User: A proline in a loop of the target, Type 1 fimbrial protein, meets three aromatic side chains of a nanobody. How does the interface around it look?

Target sequence: MEMKHLNSLLGIALIGSASLANASVTEVNAGTINFNGKVVSPPCVVAQSDNSKNVTLNDVAKNQFYGSGASIASVGQVGSQPAEFTIHLEQCDTSQAQDVTFKFKGETDTSNSEVLKNIAASDAATGVGVALFENDGTTPVKINESTTTPLIIPVGAATGEQTFKADYIATESTVSIGDVLATATFDVTFN

Starting nanobody: QVQLQESGGGLVQPGGSLRLSCAASGFTFSDAIMNWVRQAPGEGREWVSSINGFGGQIYYADSVKGRFTIARDNVKNTLYLLMDSLKSDDTAVYYCARKEDDNDDFAKAKYSWGQGTQVTVSS

Expert: All structures and outcomes here are computed, not measured. Numbering runs sequentially along each chain, without an antibody scheme.

That proline is target Pro154, touched by binder Trp47, Tyr59 and Phe106. Nearby, binder Gly56, Ile58 and Tyr60, in CDR2 and the adjoining framework, pair backbone to backbone with Thr163, Glu161 and Ala158 of a target strand. CDR3 also meets target Ala97 and Val155. Each trial makes one swap in the parent, the best binder so far, and is compared with it.

User: What does Gln57Tyr do?

Expert: Predicted affinity is far lower. The glutamine lies against target Leu151 and hydrogen bonds to Gln162 and the Pro150 backbone. The variant cannot be placed reliably, but a rigid ring probably cannot reproduce those two bonds.

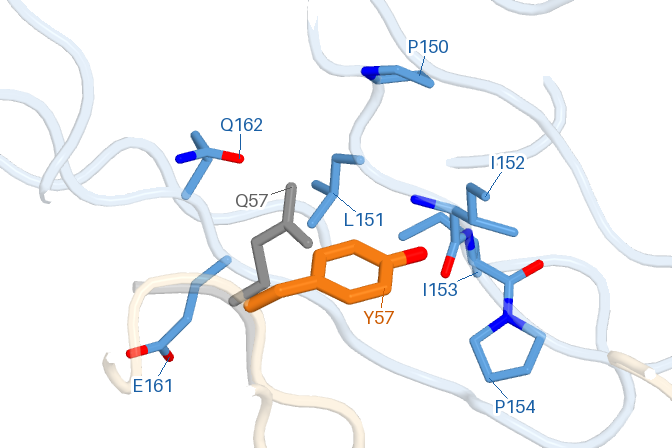
Gln57Tyr overlaid on the parent's pose near target Pro150, Leu151 and Gln162, with the old side chain gray, the new one orange and target residues blue. Each close-up shows one of several predicted models, with close polar atoms joined by dashes; the text follows the consensus of the predictions, so the two can differ.

User: And Ile58Thr?

Expert: It lowers predicted affinity sharply. Isoleucine both pairs with the backbone of target Glu161 and rests against that residue. Threonine keeps the branched shape that suits a strand, so lost hydrophobic surface may be the cost, though its binding mode is uncertain.

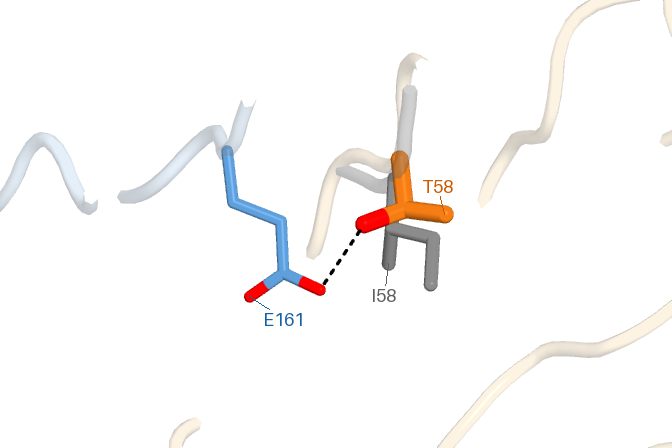
Ile58Thr beside target Glu161.

User: How does Gly56Pro fare?

Expert: Much lower predicted affinity results, with no dependable model of the complex. The glycine pairs with the backbone of target Thr163. Proline lacks an amide hydrogen and restricts the backbone, both likely obstacles to strand pairing.

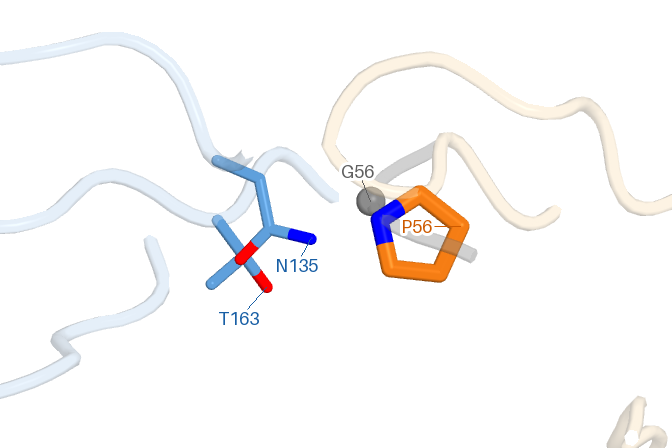
Gly56Pro near target Asn135 and Thr163.

User: What about Gly56Ser?

Expert: Predicted affinity is lower, though by less than with proline. Whether the bond to target Thr163 survives is unclear, since the pose is uncertain. Even a small side chain seems unwelcome.

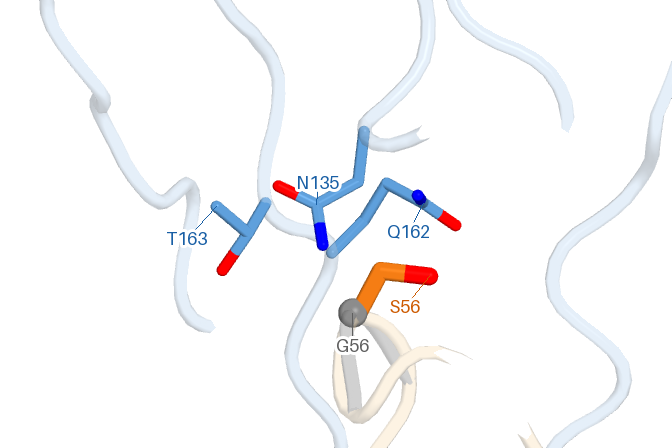
Gly56Ser with target Asn135, Gln162 and Thr163.

User: And Gly56Glu?

Expert: This swap leaves predicted affinity far lower. No trustworthy pose emerges, but a long, charged side chain may be harder than serine to accommodate beside target Thr163.

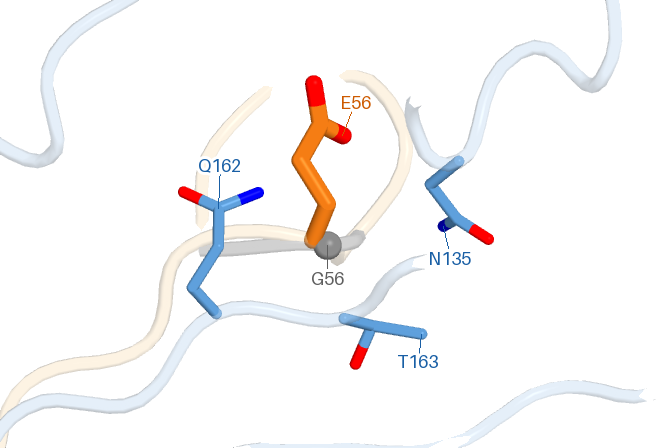
Gly56Glu near target Asn135, Gln162 and Thr163.

User: What happens with Ile58Ser?

Expert: Predicted affinity is much lower, and the binder's placement is unresolved. Serine removes most of the hydrocarbon available to lie against target Glu161. Together with threonine, it suggests that this position needs nonpolar bulk as well as its backbone bond.

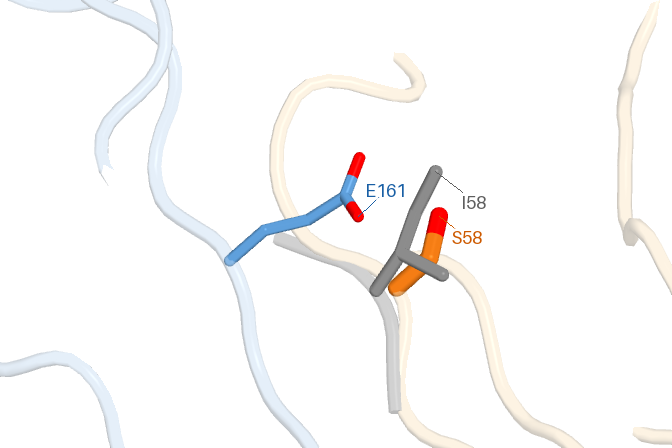
Ile58Ser superimposed on the parent's pose beside target Glu161.

User: How about Gly56Tyr?

Expert: It gives far lower predicted affinity. The ring might crowd the area where glycine pairs with target Thr163, although this trial offers no reliable structure to confirm it.

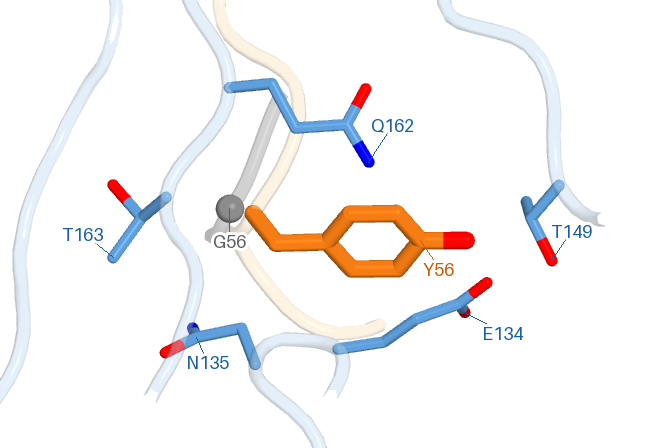
Gly56Tyr among target Asn135, Thr149, Gln162 and Thr163.

User: What does Gly55Ala do?

Expert: Predicted affinity ends up much lower, so the starting design remains the parent. Gly55 only grazes target Asn135 and the variant has no settled pose, so contacts do not explain the loss. Glycine may allow a turn that CDR2 needs.

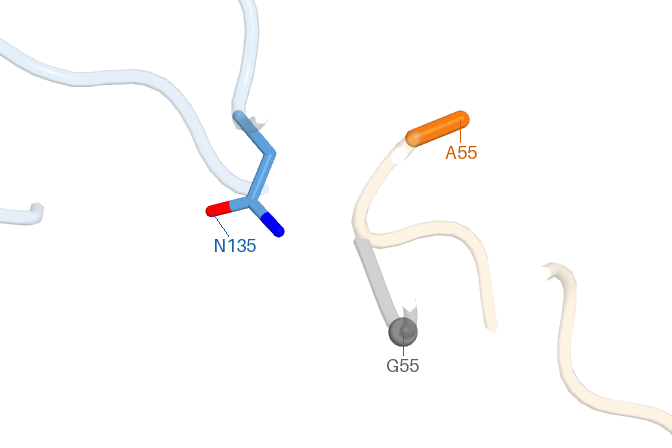
Gly55Ala laid over the parent's pose near target Asn135.

User: And Asp104Leu, in CDR3?

Expert: Predicted affinity is higher, and this variant becomes the parent. Leucine keeps the aspartate's contact with target Ala97 and its backbone bond with Val155, and also reaches Ile152. These target residues are all nonpolar, so they plausibly suit a hydrocarbon better than a charge that prefers water.

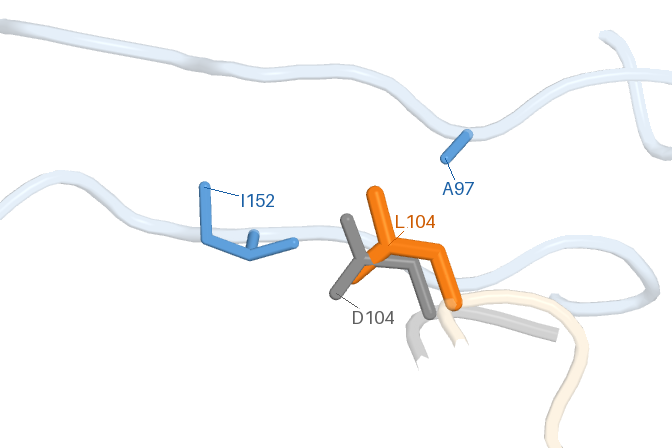
Asp104Leu with target Ala97 and Ile152.

User: What comes of Phe106Trp?

Expert: Far lower predicted affinity. Either ring sits against target Pro154, but with tryptophan, binder Tyr59 loses contact with target Gly160, and binder Leu104 with target Ile152. The larger ring appears to disturb the packing around it.

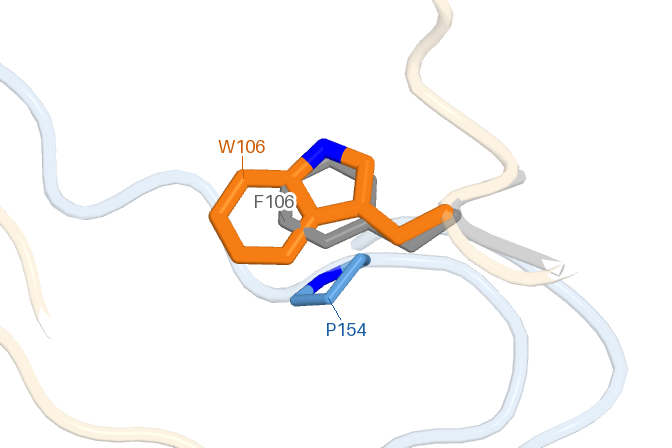
Phe106Trp beside target Pro154.

User: How does Asp105Gly compare?

Expert: Its predicted affinity is much lower than the parent's. The aspartate leans on target Val155, while the variant cannot be positioned with confidence. Glycine would give up that side chain and may also loosen CDR3.

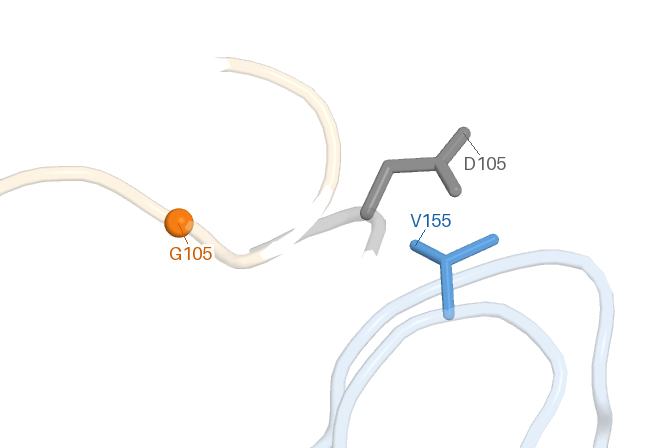
Asp105Gly overlaid on the parent's pose beside target Val155.

User: What does Gln57Tyr do with Leu104 present?

Expert: Again predicted affinity is far lower, with no credible pose. The CDR3 swap apparently cannot offset removing the glutamine that bonds to target Pro150 and Gln162.

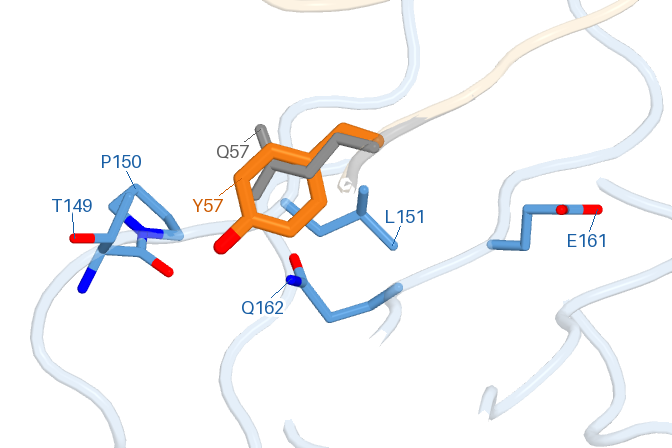
Gln57Tyr laid onto the parent's pose near target Pro150, Leu151 and Gln162.

User: And Gly55Ser?

Expert: That lowers predicted affinity. Where glycine merely brushes target Asn135, serine makes a backbone hydrogen bond to target Gln162, but binder Phe54 loses contact with target Asp136. As with alanine, a side chain here may reshape the turn, at a cost the new bond does not repay.

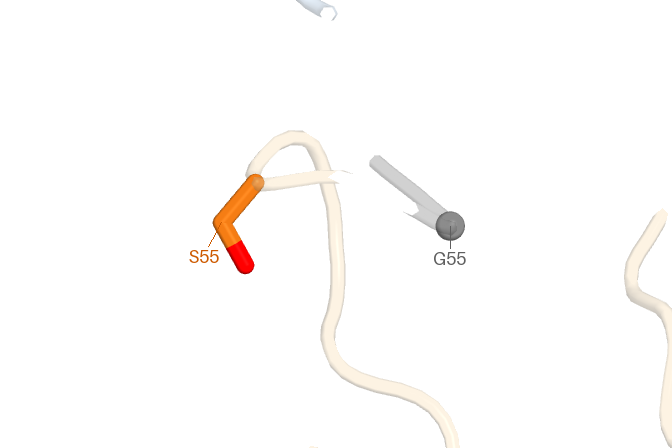
Gly55Ser with the parent laid onto the new pose, and no target residue close enough to draw.

User: What about Gly56Tyr on this parent?

Expert: Predicted affinity is much lower here too. Tyrosine keeps the backbone bond with target Thr163 and presses against Asn135, while binder Phe54 loses its backbone bond to target Asn135 and its contact with Asp136. This suggests crowding, which fits serine being the least harmful of the four replacements.

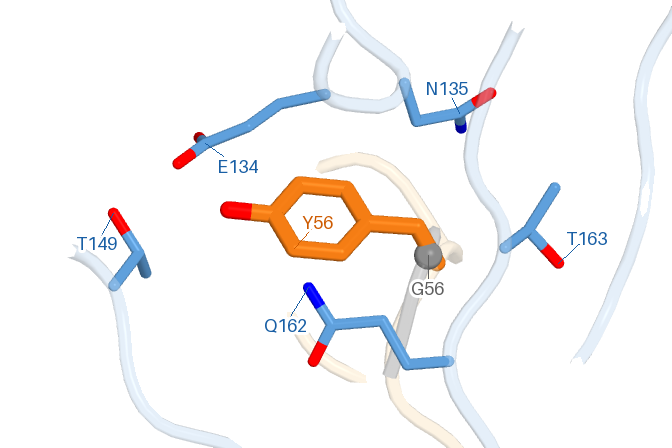
Gly56Tyr near target Glu134, Asn135 and Thr163.

User: How does Tyr59Ala turn out?

Expert: Predicted affinity comes out lower. Tyrosine touches target Leu151, Ile152, Ile153, Pro154 and Gly160, and hydrogen bonds to the Ile152 backbone. Alanine reaches only Pro154, and binder Leu104 also loses target Ile152. Binder Gln57 gains a bond to the backbone of target Thr149, seemingly too little to replace the ring's broad cover.

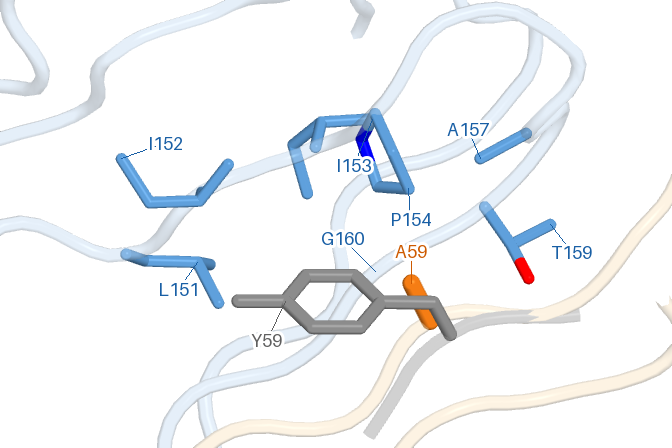
Tyr59Ala with target Leu151, Ile152, Ile153, Pro154 and Gly160.

User: And Phe106Tyr?

Expert: This swap gives higher predicted affinity and joins Leu104 in the parent. Both rings rest on target Pro154, so the contacts leave the gain unexplained. Aromatic faces generally stack well on proline, and tyrosine may preserve a fit that tryptophan upsets while offering water a polar edge.

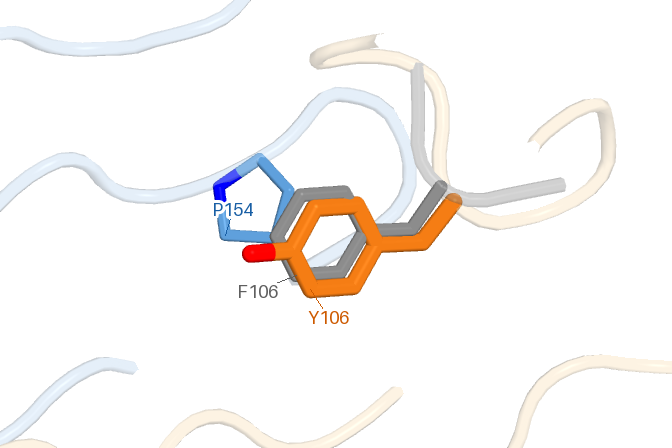
Phe106Tyr beside target Pro154.

User: How does Gln57Tyr fare on the parent carrying Leu104 and Tyr106?

Expert: Its predicted affinity is far lower and its pose unreliable. Across three parents, the glutamine's hydrogen bonds to target Pro150 and Gln162 look hard for a ring to replace.

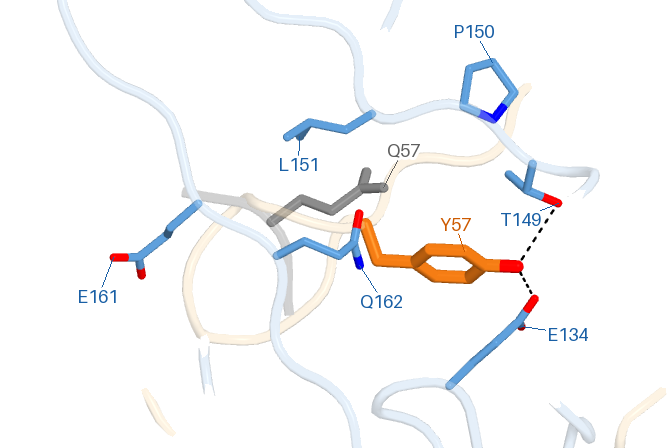
Gln57Tyr near target Pro150, Leu151 and Gln162.

User: What does Phe54Asn, in CDR2, do?

Expert: Predicted affinity is higher, and the swap is kept. In this parent, phenylalanine makes only a backbone hydrogen bond to target Asn135. Asparagine retains it, adds another hydrogen bond and nestles against the same residue, while binder Tyr60 gains backbone bonding to target Thr159. A small amide probably matches the polar target loop at Asn135 better than a hydrophobic ring.

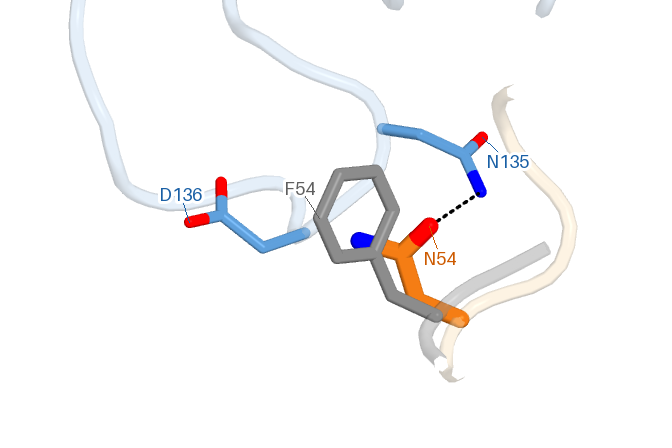
Phe54Asn with target Asn135 and Asp136.

User: Which design comes out on top, and how does it compare with the start?

Expert: The one carrying Phe54Asn, Asp104Leu and Phe106Tyr. Its predicted affinity is far higher than the starting nanobody's.

Final nanobody: QVQLQESGGGLVQPGGSLRLSCAASGFTFSDAIMNWVRQAPGEGREWVSSINGNGGQIYYADSVKGRFTIARDNVKNTLYLLMDSLKSDDTAVYYCARKEDDNLDYAKAKYSWGQGTQVTVSS

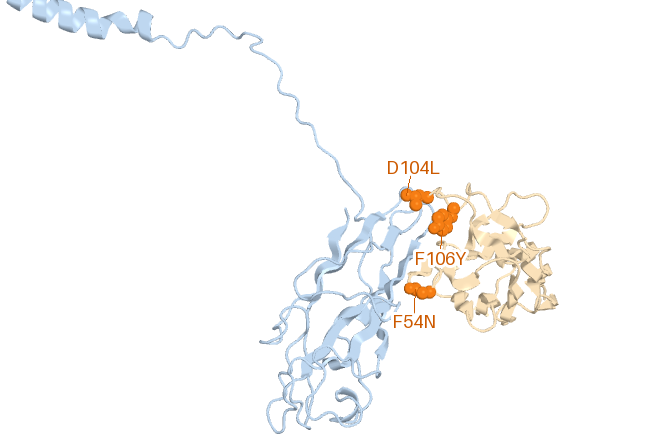
The final complex, with the target pale blue, the binder pale orange and side chains that differ from the start as orange spheres.

User: What does this target want from a binder?

Expert: The predictions favor backbone pairing with the target strand through binder positions 56, 58 and 60, supported by glycines at 55 and 56, hydrogen-bonding Gln57 and nonpolar Ile58. They favor covering the hydrophobic target stretch from Leu151 to Pro154 with binder Tyr59, Leu104 and Tyr106, and meeting target Asn135 with a small amide at 54. They disfavor side chains at 55 or 56, tyrosine at 57, small polar residues at 58, tryptophan at 106, and cutting back Tyr59 or Asp105.